Ranking nanobody variants against a DUF3168 protein

The target is a DUF3168 domain-containing protein from Brevundimonas.

Target sequence: MMHERALQKALLAHLRADPGVSALLADRQWDAAPENPEHPHLVIGRSESRPLPGEGGGVEHALTLKAVSRFRGSEEAKAIVAAIRMSLSDAALQADGVRTVDVGVRFADVWPSPAGHRTYAVMRVRAVTEDM

Starting nanobody, numbered sequentially along the chain: QVQLVESGGGMVQPGGSLRLSCAASGFTLVIIDMSWVRRAPGKGPEWVSTIDVFSGSTSYADSVKGRFTISRDNAKNTLYLQMNSLKPEDTALYYCTAQAIDVYGDSPPRSEYWGQGTQVTVSS

Computed backbone of the complex, before any changes:
């Protein structure tokens, strides 16, 4: 699980440091949200990974990011998606002897929670990592 | 292919309690949220409660606030609804629902899954 832990660490550090992302989320970005998190916020969900074919030792990751806006409209949620997509464009992430070869948002969707009191933004992030 | 199986329904007197369970299986999907929805005789579906699977945040319909508690065992993908101070108007078929997406899909549509329901009957 070295690549998975390193990727999560690097991703959180990167998004927390990005000015566009921080303007919307501040420090409300977690892999485990606190009780009753303030809004808007981002939680990194479970990741899935598999080795890439060949001798390179690369690992492919699929991560799900979920942001929640307290507004019923989609504007804030869409702004968060745009900021994260921009932040990951051309990003080079690294931690603990692991680096990304590729990282980006594969798709995003924005929709209201079942009660309609919140708006979800769900993003699928693909990454490929290798040892440094 | 999430499958949702509810259990724990039954008959209870007013003021009584029941705990509903919903076992979720189908581990190739990422569950986004889970909810309880009920259908009383002669009525359409009524949303009861939702839990955000990512944050653990919960929400409730006004009619059940303070009496019902939604929770989830993250390790087992099991959703619960603790129902206290039950009233005759809580009589309904209770459904577990989930929204989920494909783990490796590039542009998967959201999928909404429903169980078959478990009957709760509150009567003297």
């Amino acid at each position: 699980m070295m690549h998975e832990r390193a990727l999560q660490k690097a991703l959180l550090a990167h998004l927390r440091a990005d000015p566009g992302v921080s303007a919307l989320l501040a420090d409300r970005q977690w892999d485990a949200a606190p009780e009753n998190p303030e809004h808007p916020h981002l939680v990194i969900g479970r990741s899935e990974s598999r080795p890439l074919p060949g001798e390179g030792g690369g690992v492919e990751h699929a991560l799900t990011l979920k942001a929640v806006s307290r507004f019923r409209g989609s504007e804030e949620a869409k702004a968060i998606v745009a900021a994260i997509r921009m932040s990951l464009s051309d990003a080079a992430l690294q931690a603990d002897g692991v680096r990304t070869v590729d990282v980006g948002v594969r798709f995003a969707d924005v929709w209201p929670s079942p009660a309609g009191h919140r708006t979800y933004a769900v993003m699928r992030v693909r990454a490929v990592t290798e040892d440094m | 292919q999430v499958q949702l199986v509810e259990s724990g329904g039954g008959m209870v007197q007013p003021g009584g309690s029941l705990r509903l369970s919903c076992a979720a299986s189908g581990f190739t999907l990422v569950i986004i949220d889970m909810s309880w929805v009920r259908r009383a005789p002669g009525k359409g579906p009524e949303w009861v409660s939702t839990i955000d699977v990512f944050s653990g945040s919960t929400s409730y319909a006004d009619s059940v606030k303070g009496r019902f508690t939604i929770s989830r065992d993250n390790a087992k993908n099991t959703l619960y609804l603790q129902m206290n101070s039950l009233k005759p108007e809580d009589t309904a078929l209770y459904y577990c629902t989930a929204q989920a997406i494909d783990v490796y899909g590039d542009s998967p549509p959201r999928s909404e899954y429903w169980g078959q329901g478990t009957q709760v009957t509150v009567s003297s």

All structures and binding effects described here are computed predictions rather than measurements.

The first candidate is D106M, in the nanobody's CDR3, and computed binding goes up. The aspartate forms a salt bridge with target R106, whereas methionine finds no lasting partner. Nearby, binder Y104 also loses its contacts with target E48, S49 and A62. These are all losses, so the contacts do not explain the gain. This candidate becomes the baseline, the best design so far and the one that receives the next mutation.

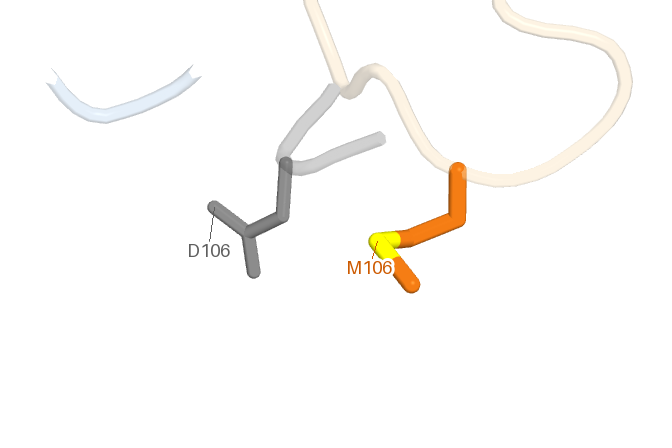
D106M, with the old binder laid onto the new pose, the old side chain gray and the new one orange; target residues, blue in close-ups, are too distant to appear. Dashes in these pictures mark polar contacts in a single prediction; some don't hold up in repeat predictions, and the text doesn't count them.

V53G, in CDR2, is predicted to boost binding. Valine has no regular contact with the target, and glycine only grazes target K66. The position lies between binder D52 and F54, which both engage that lysine, so a change in backbone freedom may help them settle. The baseline takes on G53.

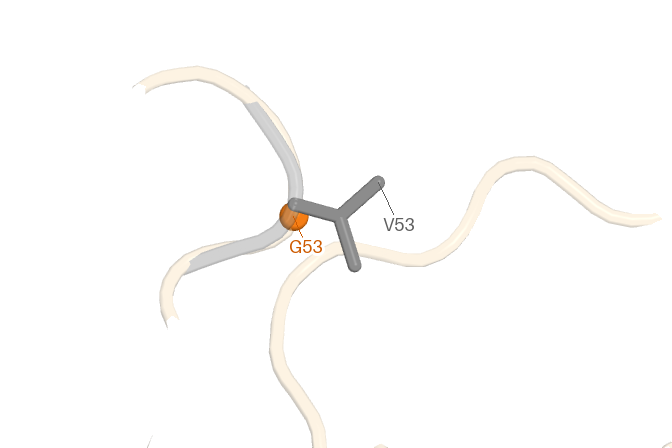
V53G, with no target residue near enough to draw.

With D33L+P109R, computed binding goes down. In CDR1, D33 rests against target P114 and Y120 and hydrogen bonds to the tyrosine. Leucine still touches Y120 but cannot make that bond. Binder I32 also loses contact with target Y120, binder T50 with target P114, and binder Q99 no longer hydrogen bonds to target W111. CDR3 position 109 has no stable contact as either proline or arginine, so D33L is the likelier cause, though the pair does not isolate it. Neither mutation is kept.

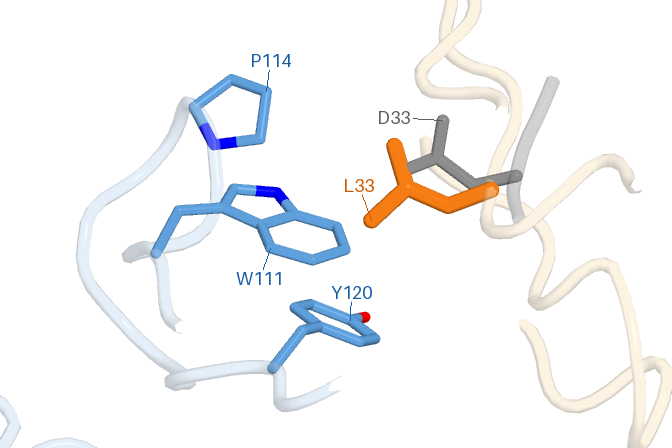
D33L beside target W111, P114 and Y120.

D52W has a strongly negative predicted effect. This CDR2 aspartate forms a salt bridge with target K66, a strand residue that binder I32 and F54 also lean on. Tryptophan removes the negative charge and adds a large ring, either of which could disrupt this cluster. The variant cannot be placed reliably on the target, so its contacts are unknown. The baseline keeps D52.

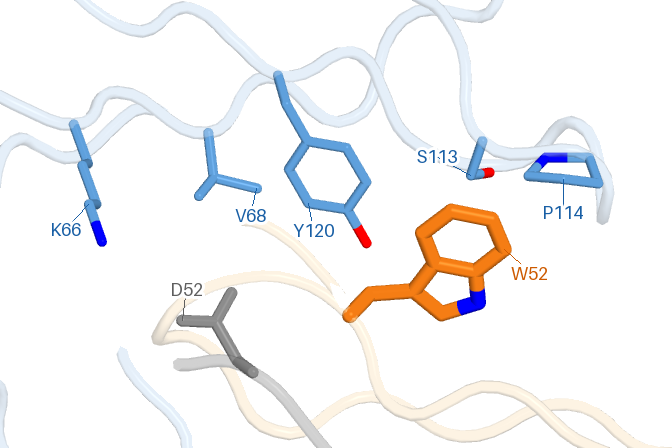
D52W among target K66, V68, S113, P114 and Y120.

Y104N leaves computed binding about where it was. This CDR3 tyrosine has had no firm contact since D106M, and asparagine makes none either, which may be why the ring is dispensable. Binder V103 loses its packing against target E48 at no apparent cost. The baseline stays as it is.

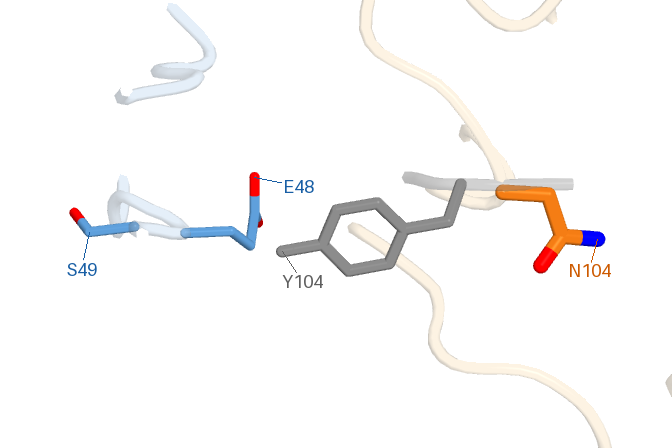
Y104N near target E48 and S49.

Next is D52K, which is predicted to diminish binding sharply. Aspartate offers target K66 an opposite charge, while lysine would bring a second positive charge beside it. Losing the salt bridge, perhaps with added repulsion, is a plausible cause, although there is no dependable model of the complex to inspect. The mutation is dropped.

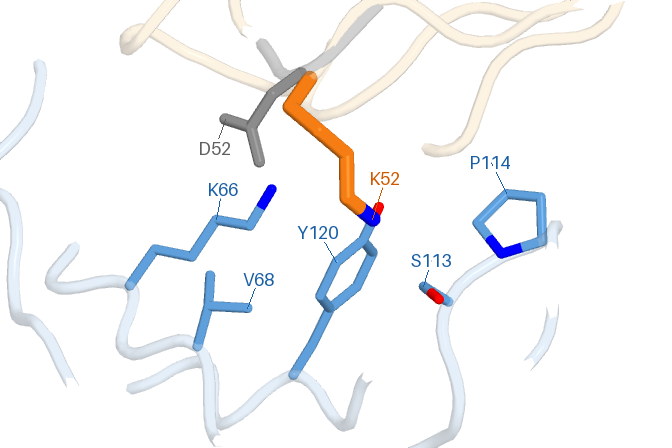
D52K, laid onto the earlier design's pose, with target K66, V68, S113, P114 and Y120.

For I101T+P109V, both in CDR3, computed binding goes down a long way. Binder I101 packs against target R124, whose long side chain offers a nonpolar stretch as well as a charged tip. The smaller, more polar threonine holds no such contact. Binder position 109 remains without a partner. Lost hydrophobic packing at 101 is the natural reading, but replacing proline could also alter the loop. The baseline is unchanged.

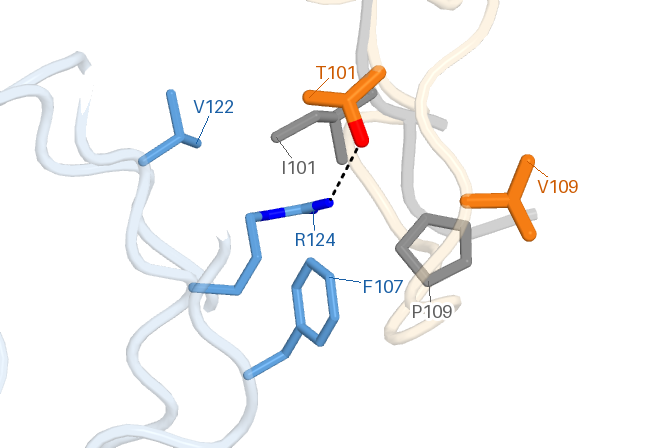
I101T+P109V with target F107, V122 and R124.

The predicted effect of D52Y+P109W is large and negative. Tyrosine cannot replace the salt bridge from binder D52 to target K66, while binder P109 has no steady contact to lose. No trustworthy binding arrangement emerges. The resemblance to the single mutations at 52 points to that position, without clearing the tryptophan, and both are set aside.

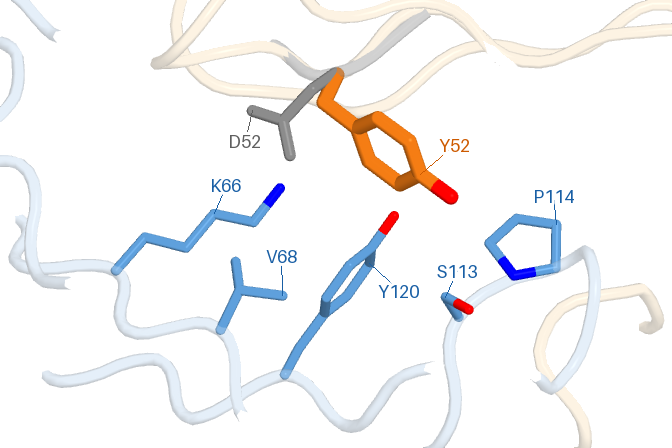
D52Y, superimposed on the earlier design's pose, with target K66, V68, S113, P114 and Y120.

R110Y, in CDR3, is predicted to be roughly neutral. Arginine makes a salt bridge with target D109 and lies against target W111. Tyrosine gives up the bridge but keeps the tryptophan contact. Packing may be what matters most here, or an aromatic ring may make up for the lost charge pair. The baseline retains R110.

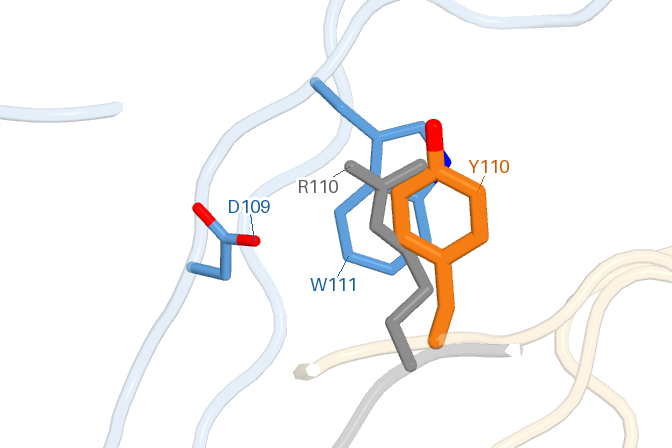
R110Y next to target D109 and W111.

P109T+S111K is predicted to boost binding. Neither CDR3 position has a persistent target contact before or after. Elsewhere in the loop, binder I101 gains packing against target F107, while binder V103 loses it against target E48. The pair may reshape the loop so that I101 meets the aromatic ring, but the two mutations' contributions cannot be separated. Both join the baseline.

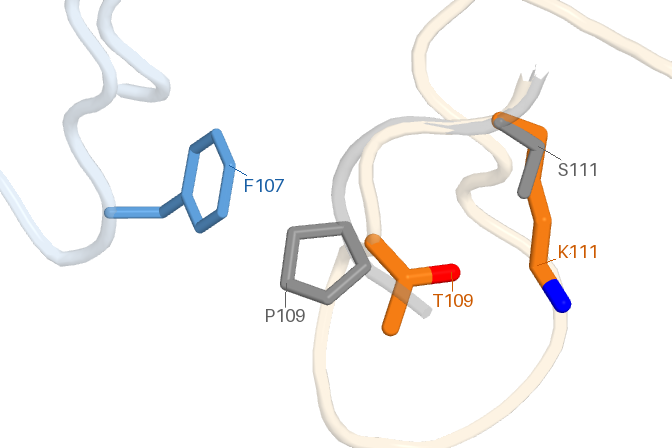
P109T+S111K with target F107.

Q99E makes computed binding go down. The CDR3 glutamine both hydrogen bonds to target W111 and packs against it, and glutamate keeps only the hydrogen bond. The two side chains are almost the same size, so the cost may come from holding a charge against a largely nonpolar ring. Q99 stays.

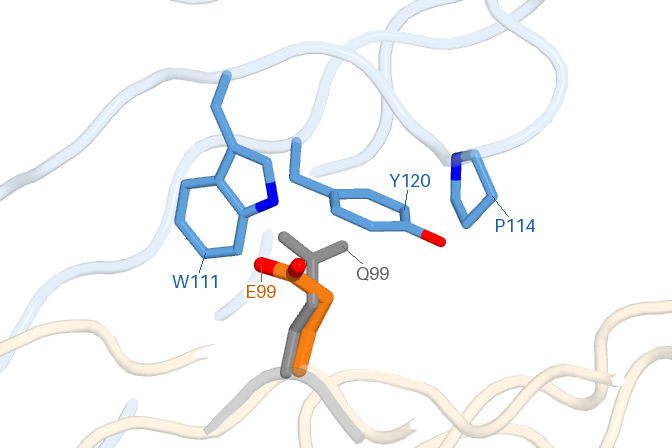
Q99E alongside target W111, P114 and Y120.

With G53L+M106D, predicted binding is essentially unchanged. Leucine loses glycine's faint touch on target K66, and the restored aspartate does not recover its salt bridge with target R106. Framework W47 of the binder gains contact with target P114, while binder P108 loses contact with target R124. The mutations could offset each other, but the result suggests that neither glycine at 53 nor methionine at 106 is essential in this setting. The baseline keeps G53 and M106.

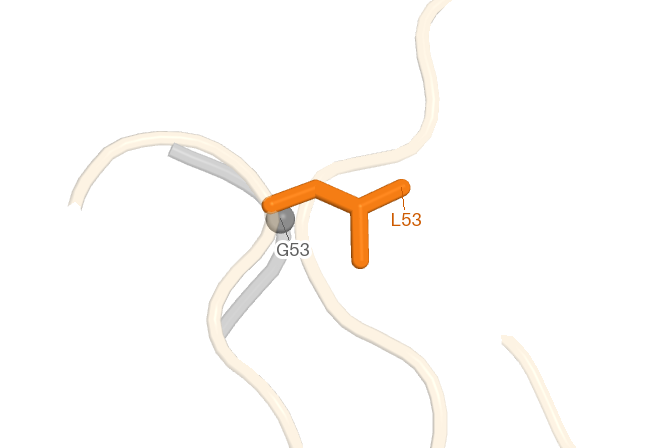
G53L, with no target residue within drawing distance.

I32L+T109W is predicted to diminish binding greatly. In CDR1, I32 nestles among target K66, W111, Y120 and V122 and makes a backbone hydrogen bond to K66. Leucine preserves the bond but stops packing against K66 and Y120, perhaps because it branches farther from the backbone. In CDR3, the new tryptophan reaches target F107, while binder I101 and P108 both lose that ring and P108 also loses target R124. A poorer fit in either loop could be responsible, and neither mutation is carried forward.

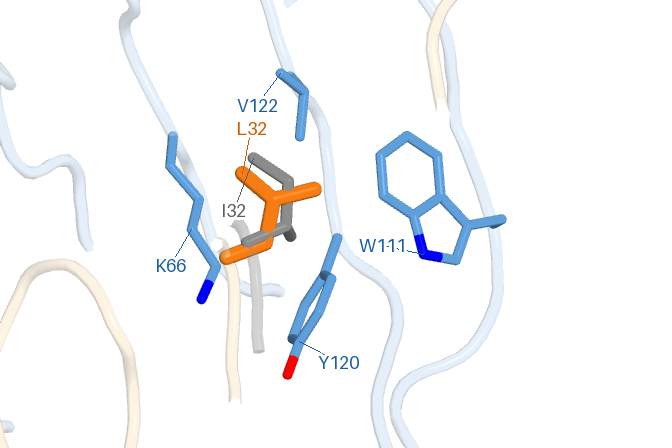
I32L surrounded by target K66, W111, Y120 and V122.

For D33T+S59Y, the predicted effect is strongly negative. Like leucine before it, threonine at 33 touches target Y120 but loses the hydrogen bond and the contact with target P114. Binder I32 again comes away from Y120. In CDR2, S59 has no regular partner, and tyrosine merely brushes target R118. The recurring pattern suggests that D33 helps seat CDR1, though S59Y may add to the loss. The baseline stands.

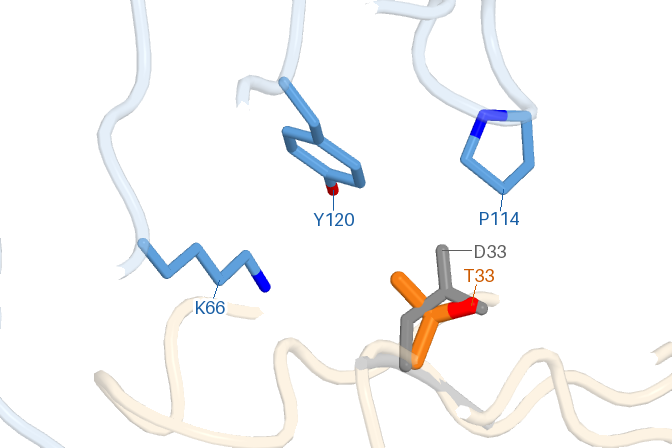
D33T near target K66, P114 and Y120.

D52G+R110K sends computed binding far down. Glycine removes the salt bridge to target K66. Lysine keeps the charge that binder R110 presents to target D109, but the modelled complex is too uncertain to show whether they pair. Since position 110 tolerates tyrosine, D52G is the stronger suspect, which would mean that added bulk is not the only problem at 52. Neither is adopted.

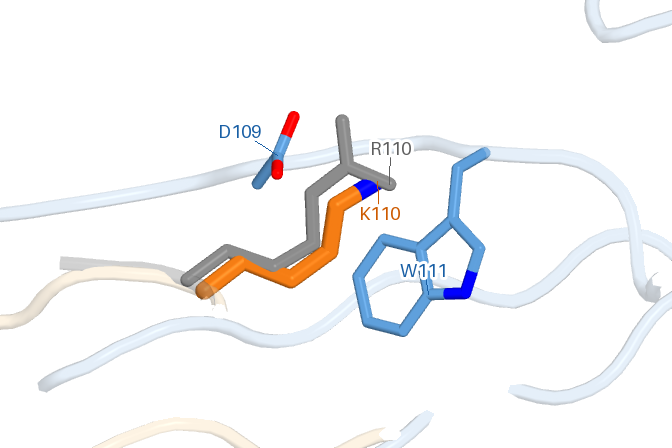
R110K with target D109 and W111.

D33A+D52N is predicted to diminish binding severely. Alanine cannot make the hydrogen bond from binder D33 to target Y120. Asparagine has nearly the shape of binder D52 but lacks its charge for target K66. The variant has no reliable placement on the target. That fits a need for these polar interactions, without showing which loss matters more, and the pair is discarded.

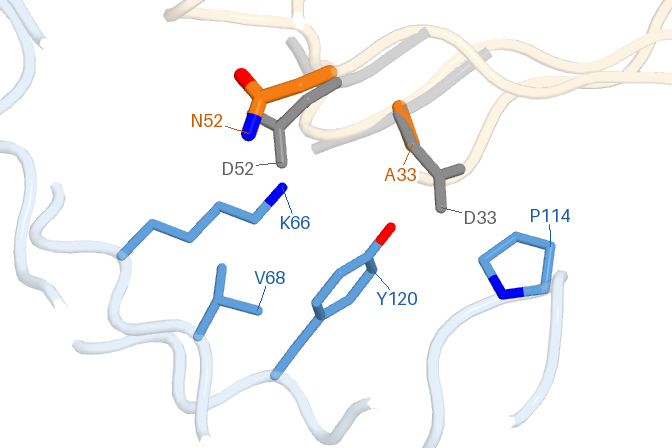
D33A+D52N, laid onto the earlier design's pose, with target K66, V68, P114 and Y120.

The best design overall is the baseline reached with P109T+S111K, carrying V53G+D106M+P109T+S111K relative to the start. Its computed binding is far better than the starting nanobody's, and its interface is predicted with confidence.

Final sequence: QVQLVESGGGMVQPGGSLRLSCAASGFTLVIIDMSWVRRAPGKGPEWVSTIDGFSGSTSYADSVKGRFTISRDNAKNTLYLQMNSLKPEDTALYYCTAQAIDVYGMSPTRKEYWGQGTQVTVSS

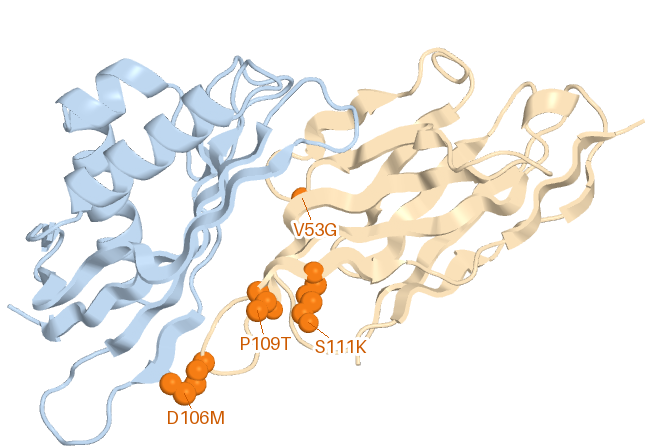
The whole final complex, with the target pale blue, the binder pale orange and the side chains that differ from the start as orange spheres.

The predictions favor a binder that covers the target's strands around K66, W111 and Y120. They prefer aspartate at binder position 52 to pair with K66, aspartate at 33 to hydrogen bond with Y120, and isoleucine at 32 to fit among all three, though the evidence for 32 and 33 comes from paired mutations. Around this core, binder V30 and F54 pack on the strands, while W47 and T50 meet target loop residues A115 and P114. None of those four binder positions is varied here.

In CDR3, the predictions favor nonpolar packing by I101, V103 and P108 across target F107, V122 and R124. Against target W111, they prefer neutral glutamine at 99 and accept arginine or tyrosine at 110. The predicted gains come from mutations at binder positions 53, 106, 109 and 111, which end up with little or no direct contact and may act through loop shape. What the predictions discourage is replacing D52, giving up the D33 hydrogen bond, putting a negative charge at 99, or loosening the packing around I32 and I101.